# Side chains at the interface of a nanobody and a DUF2283 protein

The target, a DUF2283 domain-containing protein from Corynebacterium: MNFEYDPEADAAYLTLTQSGVLPEQQISAITTEGMEGEIEIDVDENGKVIGIEFVNASLILPSDFLKKSNRIS

The starting nanobody: EVQLVESGGGLVQPGRSLTLSCAASGFNSGFASVGWYRQAPGKQRELVAAIARSETNYADSVKGRFTISRDNAKNSIYLQMNSLRPEDTALYYCAIGMYGRTISTNEENYWYWGQGTQVTVSS

The site covers several target strands and their neighboring loops. It includes acidic residues (D6, E8, E38, E40, D42, E53), a less polar patch (A11, A12, Y13) and a loop around L22. The nanobody meets it mostly through CDR3, with CDR1, CDR2 and the framework also touching. Numbering runs sequentially along each chain rather than by an antibody scheme.

All structures here are predicted, and each effect comes from comparing computed interfaces, with nothing measured. Each variant is made from the best design so far, called the current lead.

## The end of CDR3 and the CDR1 loop

Problem: Does N109D, in CDR3, leave predicted binding unchanged?

Solution: No, predicted binding goes down. The binder's N109 hydrogen-bonds to target D6, whereas the variant cannot be placed reliably on the target. Aspartate replaces a hydrogen-bond donor with a negative charge, which D6 would probably repel. The starting design remains the current lead.

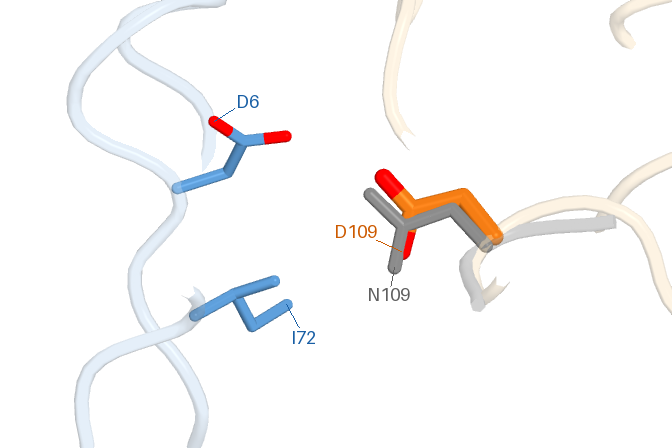
N109D laid onto the earlier design's pose, with the old side chain in gray, the new one in orange and target D6 and I72 in blue. Only one of the repeated predictions is pictured each time, with dashes for its possible hydrogen bonds; the description keeps to bonds found in a majority of the models.

Problem: Is the CDR3 variant W111Y predicted to bind better than the current lead, worse, or the same?

Solution: Worse, so tryptophan stays. The binder's W111 rests against target G20 and L22. Tyrosine's smaller ring may cover that loop less well, but the variant's modelled position is too uncertain to tell.

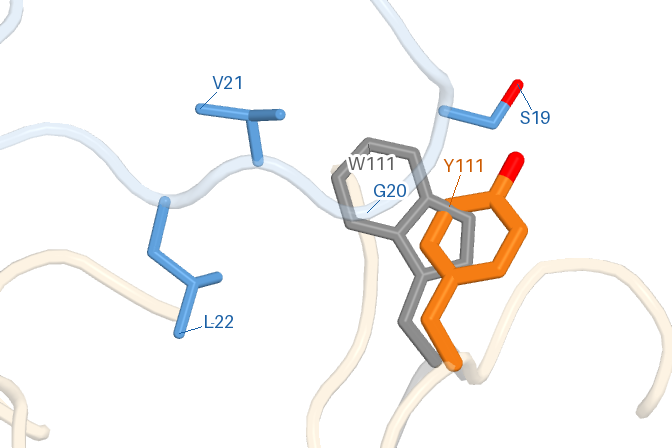
W111Y beside target S19, G20, V21 and L22.

Problem: Does A32R, in CDR1, make this nanobody a better binder?

Solution: Yes, it is predicted to. Alanine has no consistent contact with the target, while arginine reaches target D42 and forms a salt bridge. That charge pair plausibly explains the gain, though other contacts shift too: binder R53, for example, gains a salt bridge with target E38 and loses its hydrogen bond to target S28. A32R is carried forward.

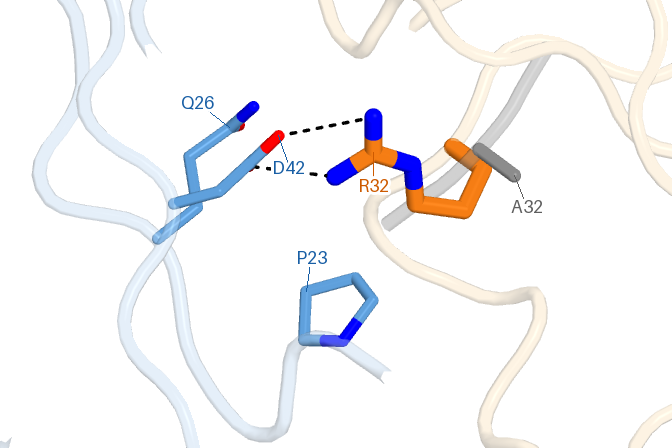
A32R with target P23, Q26 and D42.

## CDR3 along the acidic strands

Problem: Does R101L weaken binding?

Solution: Yes, in the prediction it does, and R101 is kept. In the current lead, this arginine lies against target E38, E40 and V55, and its backbone hydrogen-bonds to target E53. Leucine preserves all of these and also touches E53, so the local contacts do not explain the drop. Losing a positive charge among glutamates is a likely cause.

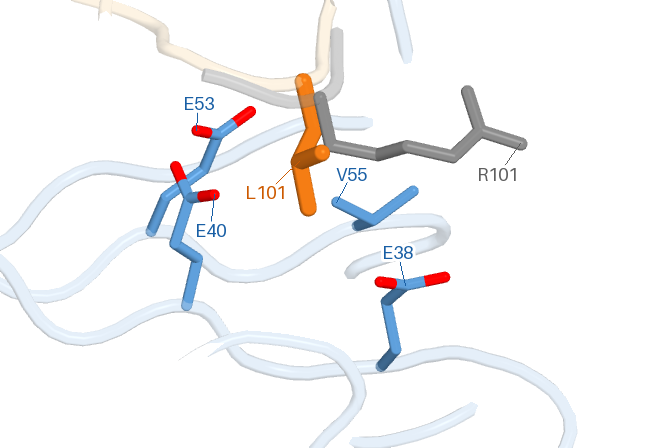
R101L among target E38, E40, E53 and V55.

Problem: Does T105G bring about stronger binding than that of the current lead?

Solution: No, predicted binding weakens greatly. The binder's T105 only grazes target E8, and the variant has no dependable bound model, so contacts say little about a loss this large. Glycine may make the loop too flexible to hold its shape. Threonine stays.

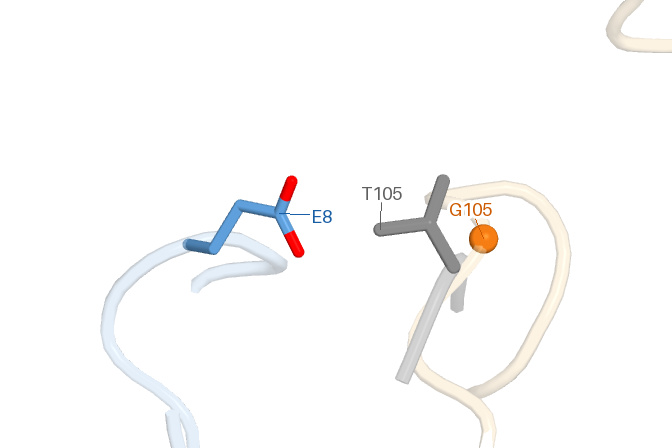
T105G laid onto the earlier design's pose, near target E8.

Problem: Does Y99F leave binding unchanged?

Solution: No, computed binding goes up. The binder's Y99 sits against target A11, Y13 and E53, and phenylalanine keeps those neighbors while adding A12. The substitution removes only a hydroxyl, which suggests that a fully nonpolar ring settles better over the small alanines. Y99F joins A32R in the current lead.

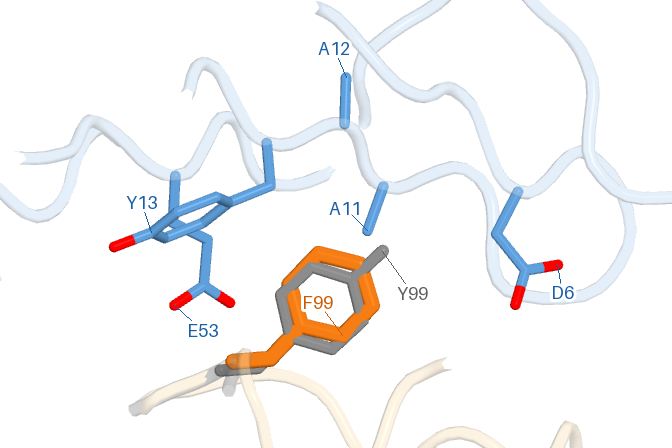
Y99F with target D6, A11, A12, Y13 and E53.

Problem: For binding the target, is R101N better than the current lead, worse, or the same?

Solution: Worse, by prediction. The binder's R101 now has a salt bridge with target E38. Asparagine trades it for a hydrogen bond and loses target V55, while keeping the contact with E40 and the backbone bond to E53. Together with the leucine result, this points to a need for a long, positive side chain, and arginine remains.

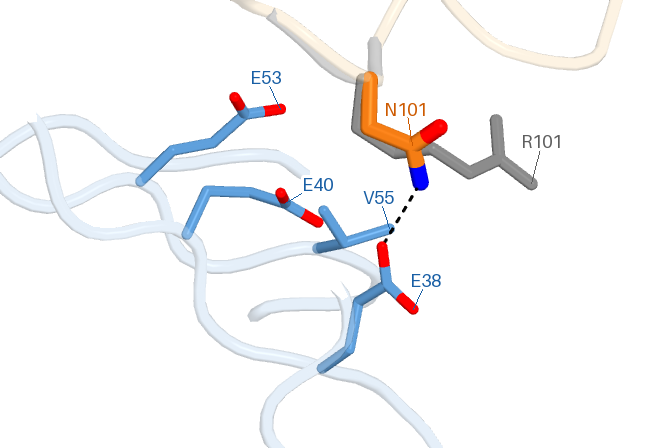
R101N among target E38, E40, E53 and V55.

## CDR3 near the two ends of the target chain

Problem: Does N109S make the nanobody a better binder?

Solution: Yes, the prediction says it does. Serine hydrogen-bonds to target D6 just as asparagine does, so that bond alone cannot explain the gain. A smaller neutral donor may let the nanobody seat itself differently: binder M98 now touches target I72, and binder R32 meets target L22 and P23, while several of the binder's aromatic rings leave P23. N109S is carried forward with A32R and Y99F.

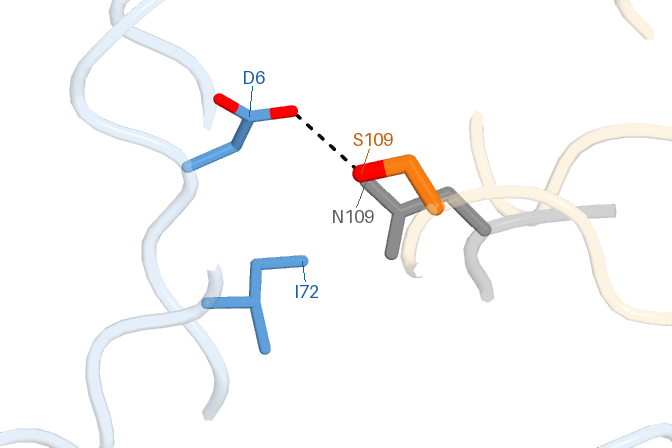
N109S near target D6 and I72.

Problem: Does M98F weaken binding?

Solution: Yes, modelled binding falls, and methionine stays. The binder's M98 touches target E4 and I72, whereas phenylalanine touches E4 and Y13. Hydrogen bonds from binder S109 to target D6 and from the backbone of binder T105 to target E8 also disappear. A rigid ring may disturb CDR3 where a flexible chain fits.

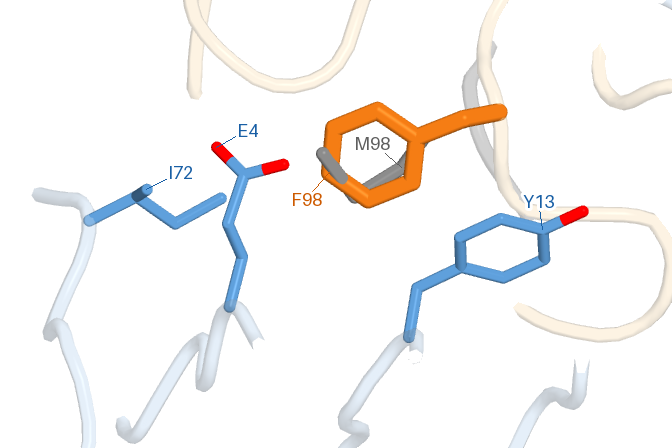
M98F with target E4, Y13 and I72.

## The middle of CDR3 and target E53

Problem: Does T102F give stronger binding than the current lead has?

Solution: No, predicted binding is far weaker. The binder's T102 touches target A11 and hydrogen-bonds to target E53 through both backbone and side chain. Phenylalanine gives all this up for contact with target V55, and binder R101 loses its own backbone bond to E53. The bulky ring seems to pry this stretch off the strand, so T102 is retained.

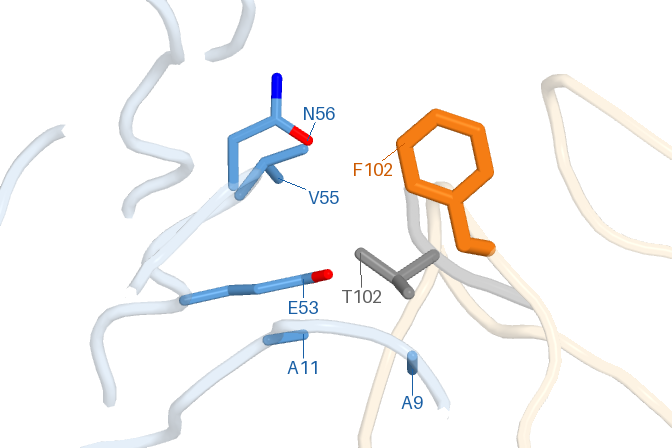
T102F with target A9, A11, E53, V55 and N56.

Problem: Does G100R leave binding as it is?

Solution: No, computed binding drops sharply, and glycine stays. The binder's G100 makes a backbone hydrogen bond to target E53. Arginine keeps it, adding hydrogen bonds to target Q26 and S28 and a salt bridge with E40, which hardly explains a loss. Crowding is one possibility, since contacts in neighboring CDR1 rearrange and binder R32 leaves target L22 and P23.

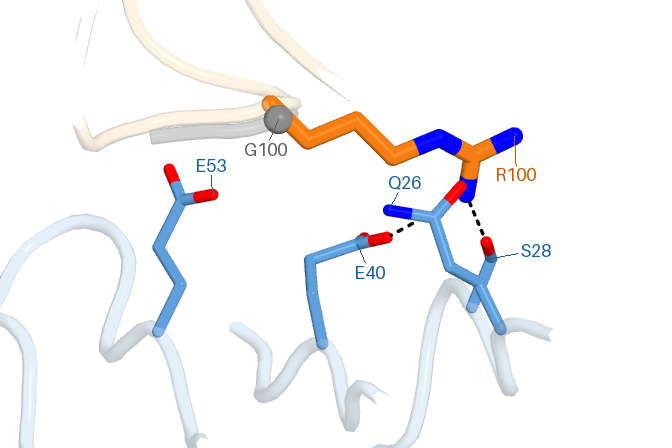
G100R with target Q26, S28, E40 and E53.

Problem: Does F99K weaken binding?

Solution: Yes, the predicted loss is large. The binder's F99 nestles against target D6, A11, A12, Y13 and E53, while the lysine variant yields no trustworthy arrangement. Despite the nearby acids, this spot appears to need a flat, nonpolar ring more than a positive charge. F99 is kept.

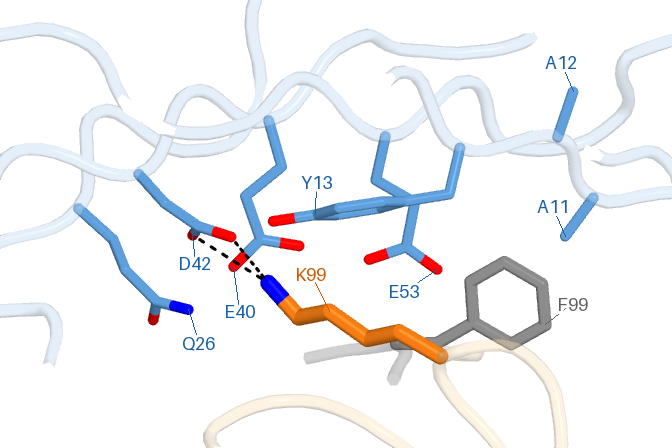
F99K with target A11, A12, Y13, Q26, E40, D42 and E53.

## CDR3 across the target's loops and strands

Problem: Does S104A make this a better binder?

Solution: No, predicted binding is about the same. The binder's S104 hydrogen-bonds to target D6, while alanine only brushes D6 and A9. That bond seems dispensable, perhaps because binder S109 also engages D6. The current lead keeps its serine.

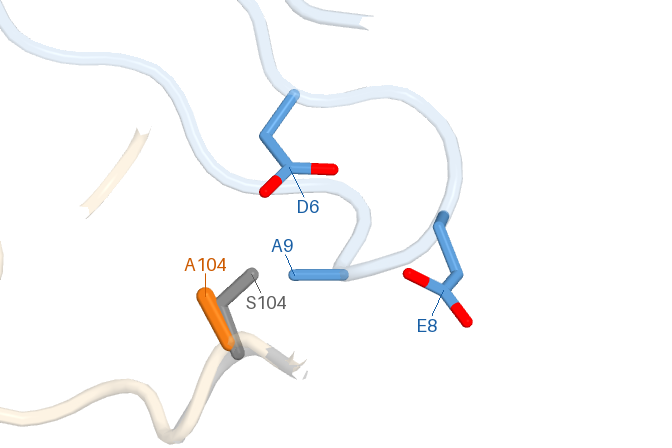
S104A near target D6, E8 and A9.

Problem: Does W111Q weaken binding?

Solution: Yes, it is expected to, so W111 remains. In the current lead, the tryptophan spans target Y13, S19, G20 and L22. Glutamine makes only glancing contact with L22, and binder Y112 no longer rests on target G20. A narrow, polar side chain apparently cannot replace the broad indole surface.

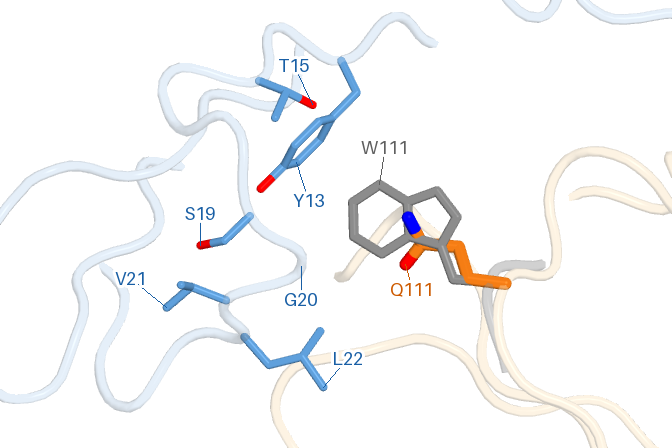
W111Q beside target Y13, T15 and the loop from S19 to L22.

Problem: Does T102Q bring about stronger binding than that of the current lead?

Solution: No, modelled binding weakens, and threonine stays. Glutamine retains the contact with target A11 and the backbone bond to E53, and adds contact with V55 and a hydrogen bond to the backbone of A9. It lacks threonine's side-chain bond to E53, which may account for the loss. Keeping the backbone bond could be why it suffers less than phenylalanine.

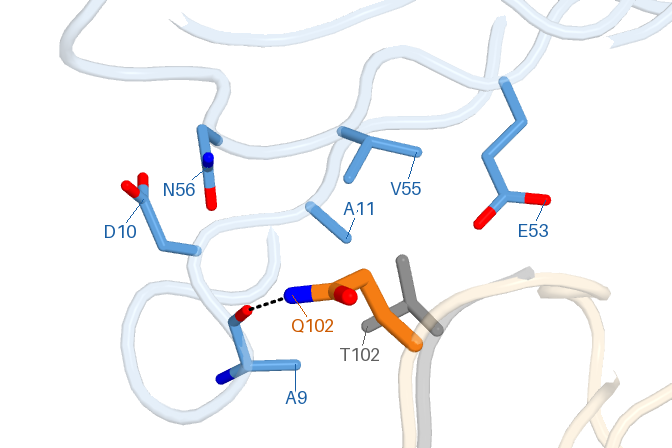
T102Q with target A9, D10, A11, E53, V55 and N56.

Problem: Does W111T leave binding unchanged?

Solution: No, predicted binding goes down. Threonine makes no lasting contact with the target, so tryptophan's hold on target Y13 and the L22 loop is gone, and binder Y112 again stops resting on target G20. The side chain is probably too short to reach, and the substitution is dropped.

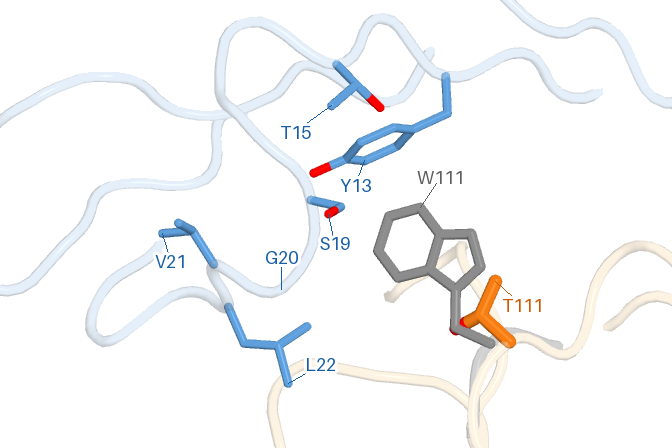
W111T beside target Y13, T15 and the loop from S19 to L22.

Problem: With A32R, Y99F and N109S in place, is W111Y better than the current lead, worse, or the same?

Solution: Far worse in predicted binding, so tryptophan stays. Tyrosine holds none of tryptophan's target contacts steadily. Binder S109 also loses its hydrogen bond to target D6, and binder T105 its backbone bond to target E8. An aromatic ring alone seems insufficient, and the disturbance along CDR3 may explain why tyrosine costs more here than glutamine or threonine.

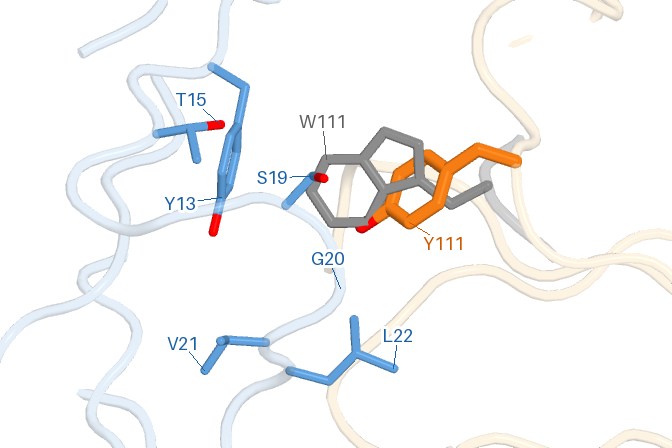
W111Y beside target Y13, T15 and the loop from S19 to L22.

Problem: Does G100N make the nanobody a better binder?

Solution: No, it is predicted to make a worse one, and glycine is kept. Asparagine preserves the backbone bond to target E53 and both touches and hydrogen-bonds to target Q26. As with arginine, the added contacts do not explain the result. Glycine's small size or backbone freedom may matter more than anything these side chains reach.

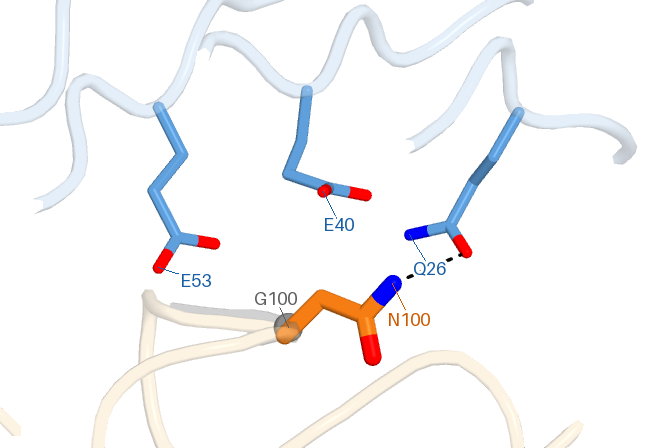
G100N with target Q26, E40 and E53.

## The whole interface

The best design carries A32R, Y99F and N109S and is predicted to bind far better than the start, with a confidently modelled interface.

Its sequence: EVQLVESGGGLVQPGRSLTLSCAASGFNSGFRSVGWYRQAPGKQRELVAAIARSETNYADSVKGRFTISRDNAKNSIYLQMNSLRPEDTALYYCAIGMFGRTISTNEESYWYWGQGTQVTVSS

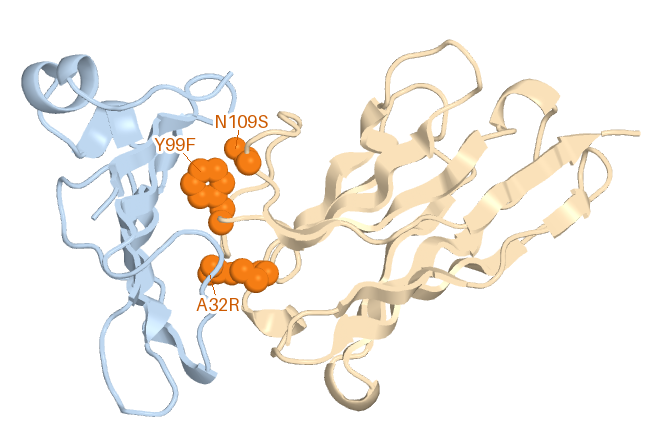
The final complex, with the target in pale blue, the binder in pale orange and the side chains from A32R, Y99F and N109S as orange spheres.

The predictions favor a binder whose CDR3 backbone lies closely along target E53, hydrogen-bonding through positions 100 to 102. That stretch does best with glycine at 100 and the small, hydroxyl-bearing threonine at 102. Long, positive side chains are favored at binder positions 32 and 101, opposite target D42 and E38, and a small neutral donor at 109, opposite target D6.

For packing, the predictions prefer phenylalanine at binder position 99, over target A11 to Y13, and tryptophan at 111, across target Y13 and the L22 loop. Elsewhere in the binder, they prefer methionine to phenylalanine at 98, while the hydroxyl at 104 appears optional.

The binder changes they disfavor are an acid at 109, lysine at 99, glycine at 105, loss of the charge at 101, smaller residues at 111 and larger ones at 100 or 102. Even on this acidic target, an added positive charge is expected to help only where the side chain also fits.